Designing a nanobody against a single-stranded DNA-binding protein

An arginine sits at one edge of this site, its positive charge met by a cluster of aspartates on the starting nanobody. It belongs to the target, a single-stranded DNA-binding protein from a Saprospiraceae bacterium. Every structure and every effect on binding described here is computed, not measured.

The target sequence: MKNLFNTVQLIGHLGQKPEIFTLETGRMVARVSLATNEQYYSSSGEKVNNTSWHNLVAWDKKANFLEKYFAKGNRVLVHGRIATRQYEDKNGIKRNVTEVIVSDLMKFDKSEV

The starting nanobody, numbered sequentially along its chain: QVKLQESGGGLVQPGGSLRLSCASSVPVSSIVSMGWYRQAPGKQRELVAGIDRDGDTKYADSVKGRFTISRDDAKNTVFLQMNSLTTEDTAVYYCNALNWPPLSLEKYWGQGTQVTVSS

Predicted structure:
């Protein structure tokens, strides 16, 4: 049963080639940004585009899958959960970052070349 | 900055035990991965044990069955229980942590604590 208290679905484009890292425990993690775009029309009829960026994090098998089969610009559907964590920046200031922890990921069909 | 402070080192006889502690300036539950490394005189620093946020662990073959890594989120501390110590375990032991800013991957090290195993 999926966790209904914390779930998100996003459709968008990857901002870069996914990067992978292996922890000391042997676990794999990948991260990559995802752009989601919205369009609407202003009262004057002008088209307005808005882009939001999301931090994707994938673990273990999903990390390997993301690293192996995905690239910058791929259009993807992501299911996951939102998690916030703290880190300390170079100036010693505690910051929060919000990430999407990937549970399921699929690439939309790529045109044949 | 993540700051790490080791304690619990000292002089111990072969066959003895020590418990090392690594106190963190930030919640250990928020750190991606932590571990213990050691460096003997004239040797390279080597991984001894690691633990991640989910509690998964890994040990060097030379310490399996003798050493146990654990963490206590309430005390904000990672521990290394070292049993059945031998002279080969003599080294400076360093705690490390992996901090994971959005655009980088950063490792932090404690200052080290000396463990000496001798008669």
């Amino acid at each position: 049963m999926k966790n209904l208290f914390n779930t998100v679905q996003l459709i968008g484009h990857l901002g870069q080639k996914p990067e992978i890292f292996t922890l000391e425990t042997g676990r794999m993690v990948a991260r990559v940004s995802l752009a989601t775009n919205e369009q609407y029309y202003s009262s004057s009829g002008e088209k307005v585009n808005n882009t939001s960026w999301h931090n994707l994090v994938a673990w273990d098998k999903k990390a390997n899958f993301l690293e192996k089969y995905f690239a910058k610009g791929n259009r993807v559907l992501v299911h996951g959960r939102i998690a916030t964590r703290q880190y300390e920046d170079k100036n010693g200031i505690k910051r929060n970052v919000t990430e999407v922890i990937v549970s399921d990921l699929m690439k939309f069909d790529k045109s044949e070349v | 900055q993540v700051k790490l402070q080791e304690s619990g080192g000292g002089l111990v006889q072969p066959g003895g035990s020590l418990r090392l502690s690594c106190a963190s300036s930030v919640p250990v539950s928020s750190i991606v991965s932590m571990g213990w490394y050691r460096q003997a005189p004239g040797k390279q620093r080597e991984l001894v044990a690691g633990i991640d946020r989910d509690g998964d662990t890994k040990y060097a073959d030379s310490v399996k069955g003798r050493f146990t890594i654990s963490r206590d989120d309430a005390k904000n501390t990672v521990f290394l229980q070292m049993n059945s110590l031998t002279t080969e375990d003599t080294a400076v032991y360093y705690c490390n942590a992996l901090n994971w800013p959005p655009l980088s991957l950063e490792k932090y090290w404690g200052q080290g604590t000396q463990v000496t195993v001798s008669s």

That arginine is target R27, and the aspartates are D52, D54 and D56 in the binder's CDR2 loop. Binder Y37 and K107 engage nearby target E24, while CDR1 rests on target L23. CDR3 lies across the target's strands, from F21 to Y87 and V97. All changes below are to the binder.

Does binding survive N99S and P102K intact? No, it is predicted to weaken. In CDR3, N99 only grazes target Y87 and E88, but P102 sits against Y87 and V97. A flexible, charged lysine may suit that hydrophobic patch poorly, though the variant cannot be placed reliably and either change could be responsible.

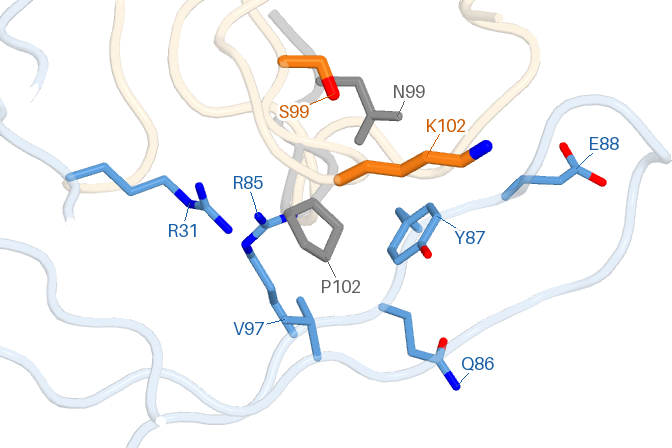
P102K and N99S near target R85, Y87, E88 and V97, with old side chains gray, new ones orange and target residues blue. The close-ups each come from a single predicted structure, whose polar contacts are dashed; the text counts only contacts that most of the models share.

What's the likely effect of D56Y and L103T? Likely a gain in binding. Position 56 gives up its salt bridge to target R27, but the tyrosine lies against both R27 and T25, plausibly offering the arginine a flat ring while other aspartates supply charge. In CDR3, T103 only brushes target R31, as the leucine did. This design becomes the current lead.

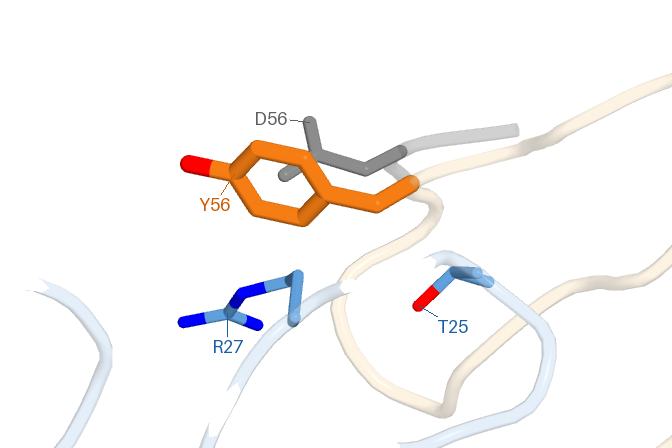
D56Y beside target T25 and R27.

Gain, loss or no change from G50R and P102H? A predicted loss, with no dependable model of the complex. G50 in CDR2 lies just within reach of target E24 and T25, where an arginine may lack room. Histidine also puts a more polar ring by target Y87 and V97. The lead stands.

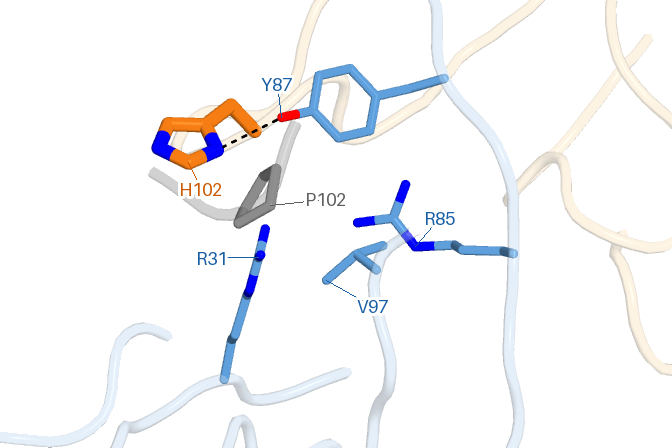
P102H near target R31, R85, Y87 and V97.

Does binding hold up under S30Q, D54E and P102F? No, it weakens sharply in the prediction. S30 in CDR1 skims target Q86, D54 pairs with R27, and P102 covers Y87 and V97. Glutamate keeps the charge but reaches farther, which might upset the salt bridge. Without a trustworthy structure, the three changes cannot be told apart here.

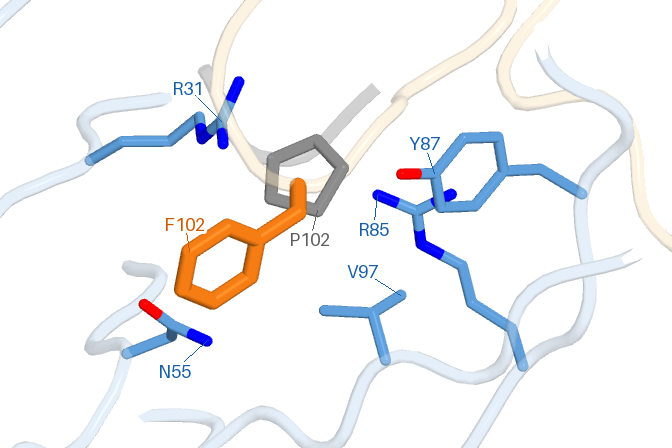
P102F among target R31, R85, Y87 and V97.

What should we expect from V32I, N99G and L105Y? Likely no real change. I32 in CDR1 keeps the valine's contact with target L23, and G99 makes no lasting contact. Y105 in CDR3 extends from target F21 to V29 and R31, but the binder shifts and its W100 leaves F21 and V29. These effects may cancel, and the changes are not kept.

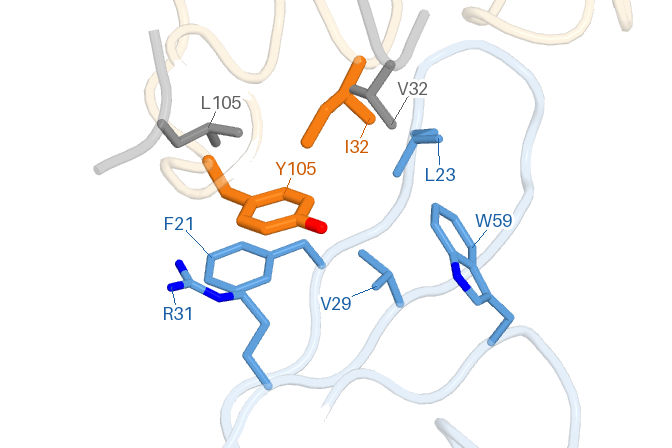
L105Y and V32I with target F21, L23, V29, R31 and W59.

Gain, loss or no change from S30Q alone? No real change is predicted. The longer glutamine settles against target Q86, which serine hardly reached, while binder W100 loses touch with target F21. The lead stays, but S30Q by itself now looks an unlikely cause of the fourth trial's loss.

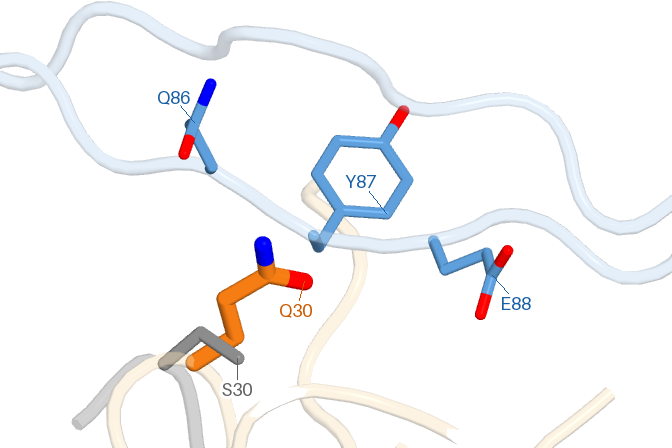
S30Q near target Q86, Y87 and E88.

Does binding survive S30Q, P101Q and P102F intact? Yes, and it is predicted to improve. Q30 has no consistent partner here. In CDR3, Q101 trades the proline's contacts with target R31 and Y87 for a hydrogen bond to the backbone of E88. F102 still covers target Y87 and V97 and adds a backbone hydrogen bond to R85, plausibly using the amide hydrogen that proline lacks.

All three changes enter the lead. Since two of them also appeared in the fourth trial, either D54E did the harm there or F102 needs Q101 beside it.

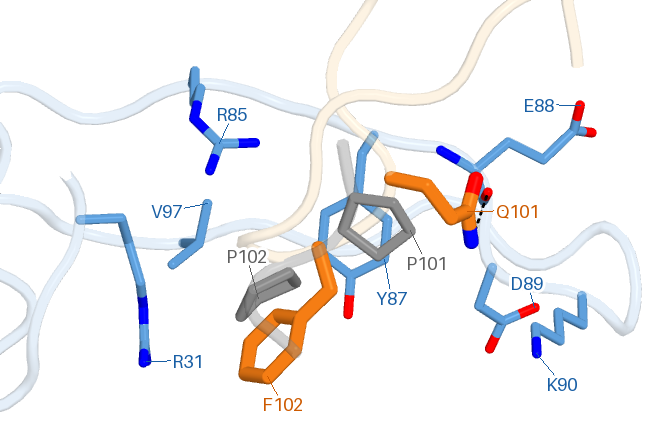
P102F and P101Q with target R85, Y87, E88 and V97.

What's the likely effect of S33P and Y56L? Likely a large loss in binding, and the docking becomes uncertain. S33 in CDR1 touches target L23 and hydrogen-bonds to E24. Proline has no hydroxyl for that bond and may distort the backbone, while leucine removes the ring lying on target T25 and R27. Either could matter.

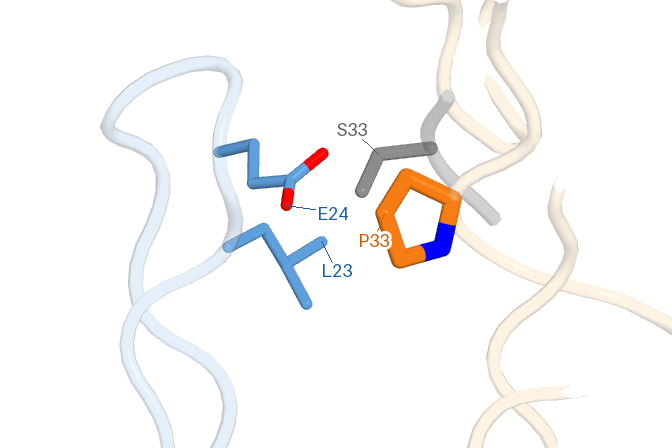
S33P beside target L23 and E24.

Gain, loss or no change from N96Y and L98I? A predicted gain. At the start of CDR3, Y96 stays against target E24 without the asparagine's hydrogen bond. I98 reaches both target F21 and L23, where leucine met only L23, and binder W100 regains target V57. Fuller hydrophobic coverage may outweigh the lost polar contact. Both changes are carried forward.

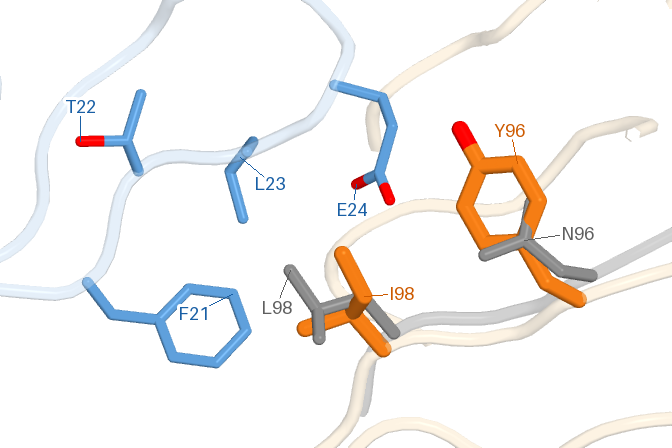
L98I and N96Y with target F21, L23 and E24.

Does binding come through N99L intact? Yes, and the model has it improving, so the lead takes up this change. Neither asparagine nor leucine holds a contact with the target, so direct contacts do not explain the gain. Elsewhere, binder P27 in CDR1 now meets target Q86 and Y87, and binder S29 meets target R85. Leucine may help arrange the binder's own loops.

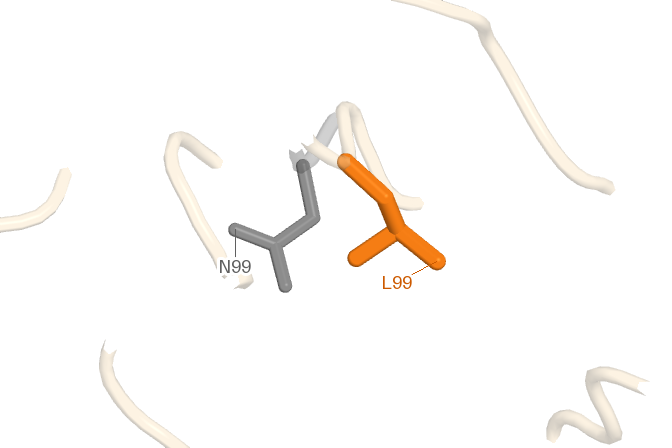
N99L, with no target residue close enough to be drawn.

What is likely to follow from D52P and W100F? Likely a steep loss in binding. Proline removes the charge that pairs position 52 with target R27. Phenylalanine shrinks the ring system that spans target R31, V57 and R85. No reliable complex emerges, so both explanations remain inferences.

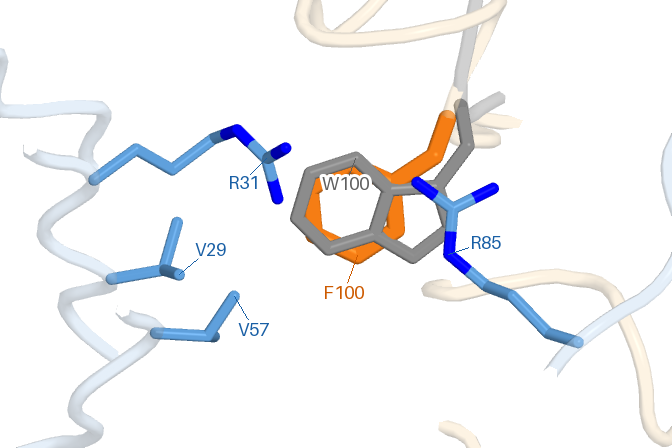
W100F among target V29, R31, V57 and R85.

Gain, loss or no change from Y56Q and Q101D? A computed loss. Q56 still touches target R27, though without an aromatic face. Q101 had bonded to the backbone of target E88 and leaned on K90, whereas the shorter aspartate hardly reaches either and brings negative charge near E88. Binder E106 also loses its salt bridge to K90. The lead is unchanged.

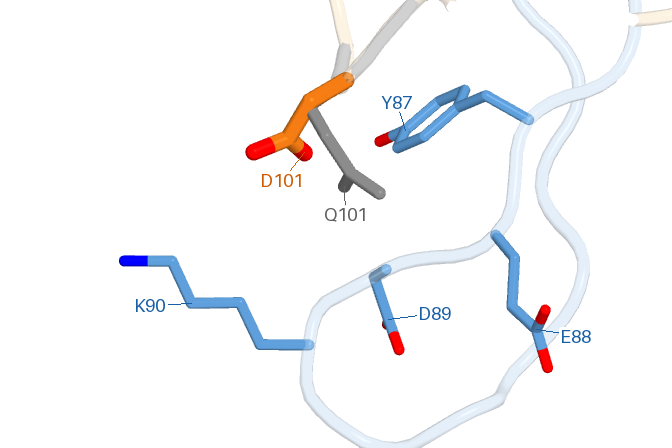
Q101D near target Y87, E88, D89 and K90.

Does binding withstand Y96N and F102G? No, it is predicted to weaken greatly. N96 recovers its hydrogen bond to target E24, and G102 keeps the backbone bond to R85. But glycine leaves target Y87 and V97 without the ring's cover, and binder P27 and S29 lose their contacts too. Hydrogen bonds seem a poor substitute for that buried surface, though the two changes are not tested separately.

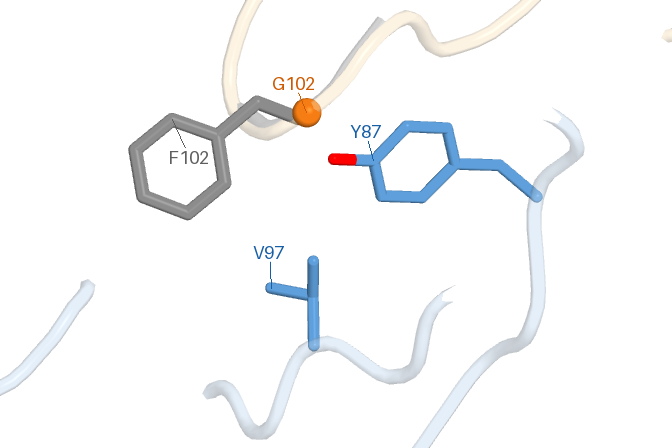
F102G beside target Y87 and V97.

What's the likely effect of G50Y and W100Y? Likely a large loss in binding, with no convincing placement on the target. Tyrosine adds bulk where G50 just skirts target T25, and gives position 100 a smaller ring against target R31, V57 and R85. Every replacement at either position has come with a predicted loss, though always alongside another change.

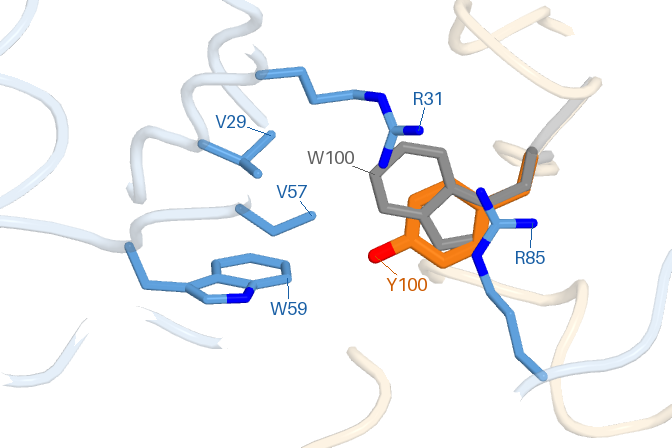
W100Y among target V29, R31, V57, W59 and R85.

Gain, loss or no change from D52Y and K58T? A heavy predicted loss. Tyrosine cannot form the salt bridge that D52 makes with target R27, and threonine is much shorter than the CDR2 lysine lying along target E24 and T25. The modelled position is unreliable, but a ring that suits position 56 need not suit position 52.

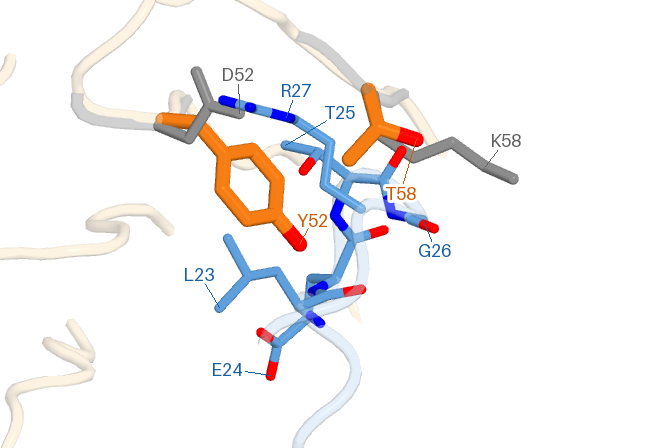
D52Y and K58T, with the variant laid onto the earlier design's pose, near target E24, T25 and R27.

Does binding survive P27N, K58N and Y96H intact? No, the prediction is much weaker. Binder N27 drops the proline's contacts with target Q86 and Y87. N58 bonds to the backbone of target E24 and still touches T25, and H96 also bonds to E24. Meanwhile binder Y37 loses its bond to E24, and I98 leaves target F21. Again, new hydrogen bonds do not appear to repay the lost contacts.

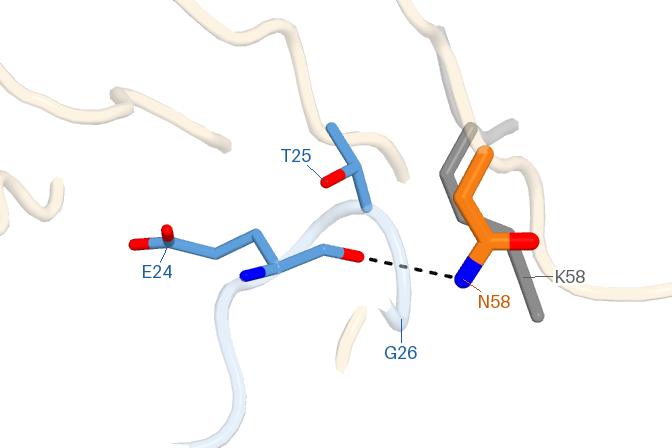
K58N beside target E24, T25 and G26.

The best design overall comes from the tenth trial and carries S30Q, D56Y, N96Y, L98I, N99L, P101Q, P102F and L103T. Its interface is modelled with confidence, and its predicted binding is far better than that of the starting nanobody.

Its sequence: QVKLQESGGGLVQPGGSLRLSCASSVPVSQIVSMGWYRQAPGKQRELVAGIDRDGYTKYADSVKGRFTISRDDAKNTVFLQMNSLTTEDTAVYYCYAILWQFTSLEKYWGQGTQVTVSS

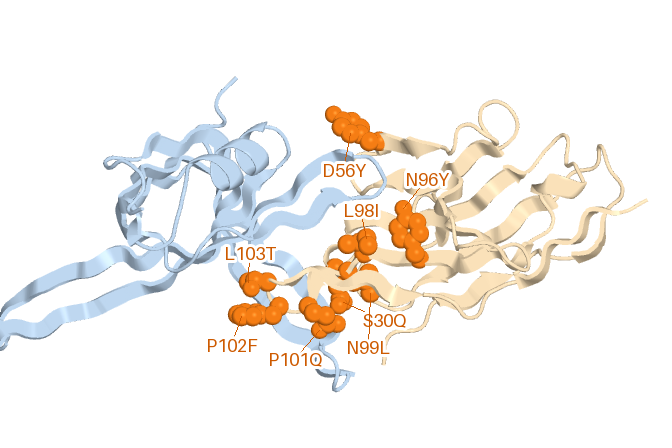
The whole final complex, with the target pale blue, the binder pale orange and side chains that differ from the start as orange spheres.

What does this target want from a binder? Around target R27, the predictions favor aspartates at binder positions 52 and 54 with a tyrosine at 56. Around target E24, they favor keeping binder Y37, K58 and K107, joined by Y96. Across the strands they favor hydrophobic cover: binder I98 on target F21 and L23, W100 on R31, V57 and R85, and F102 on Y87 and V97. Binder Q101 supplies a neutral side chain long enough to reach the backbone of target E88, P27 rests on Q86 and Y87, and leucine at 99 seems to help indirectly.

The predictions disfavor designs with bulk at binder position 50, proline at 33, no acid at 52, a smaller ring at 100, aspartate at 101, or lysine, histidine or glycine at 102. Those changes all came in combinations, so each is a caution rather than a rule. Overall, the models favor keeping the charge pairs at the edge of the site and covering the strands closely, and they do not favor trading that cover for extra hydrogen bonds.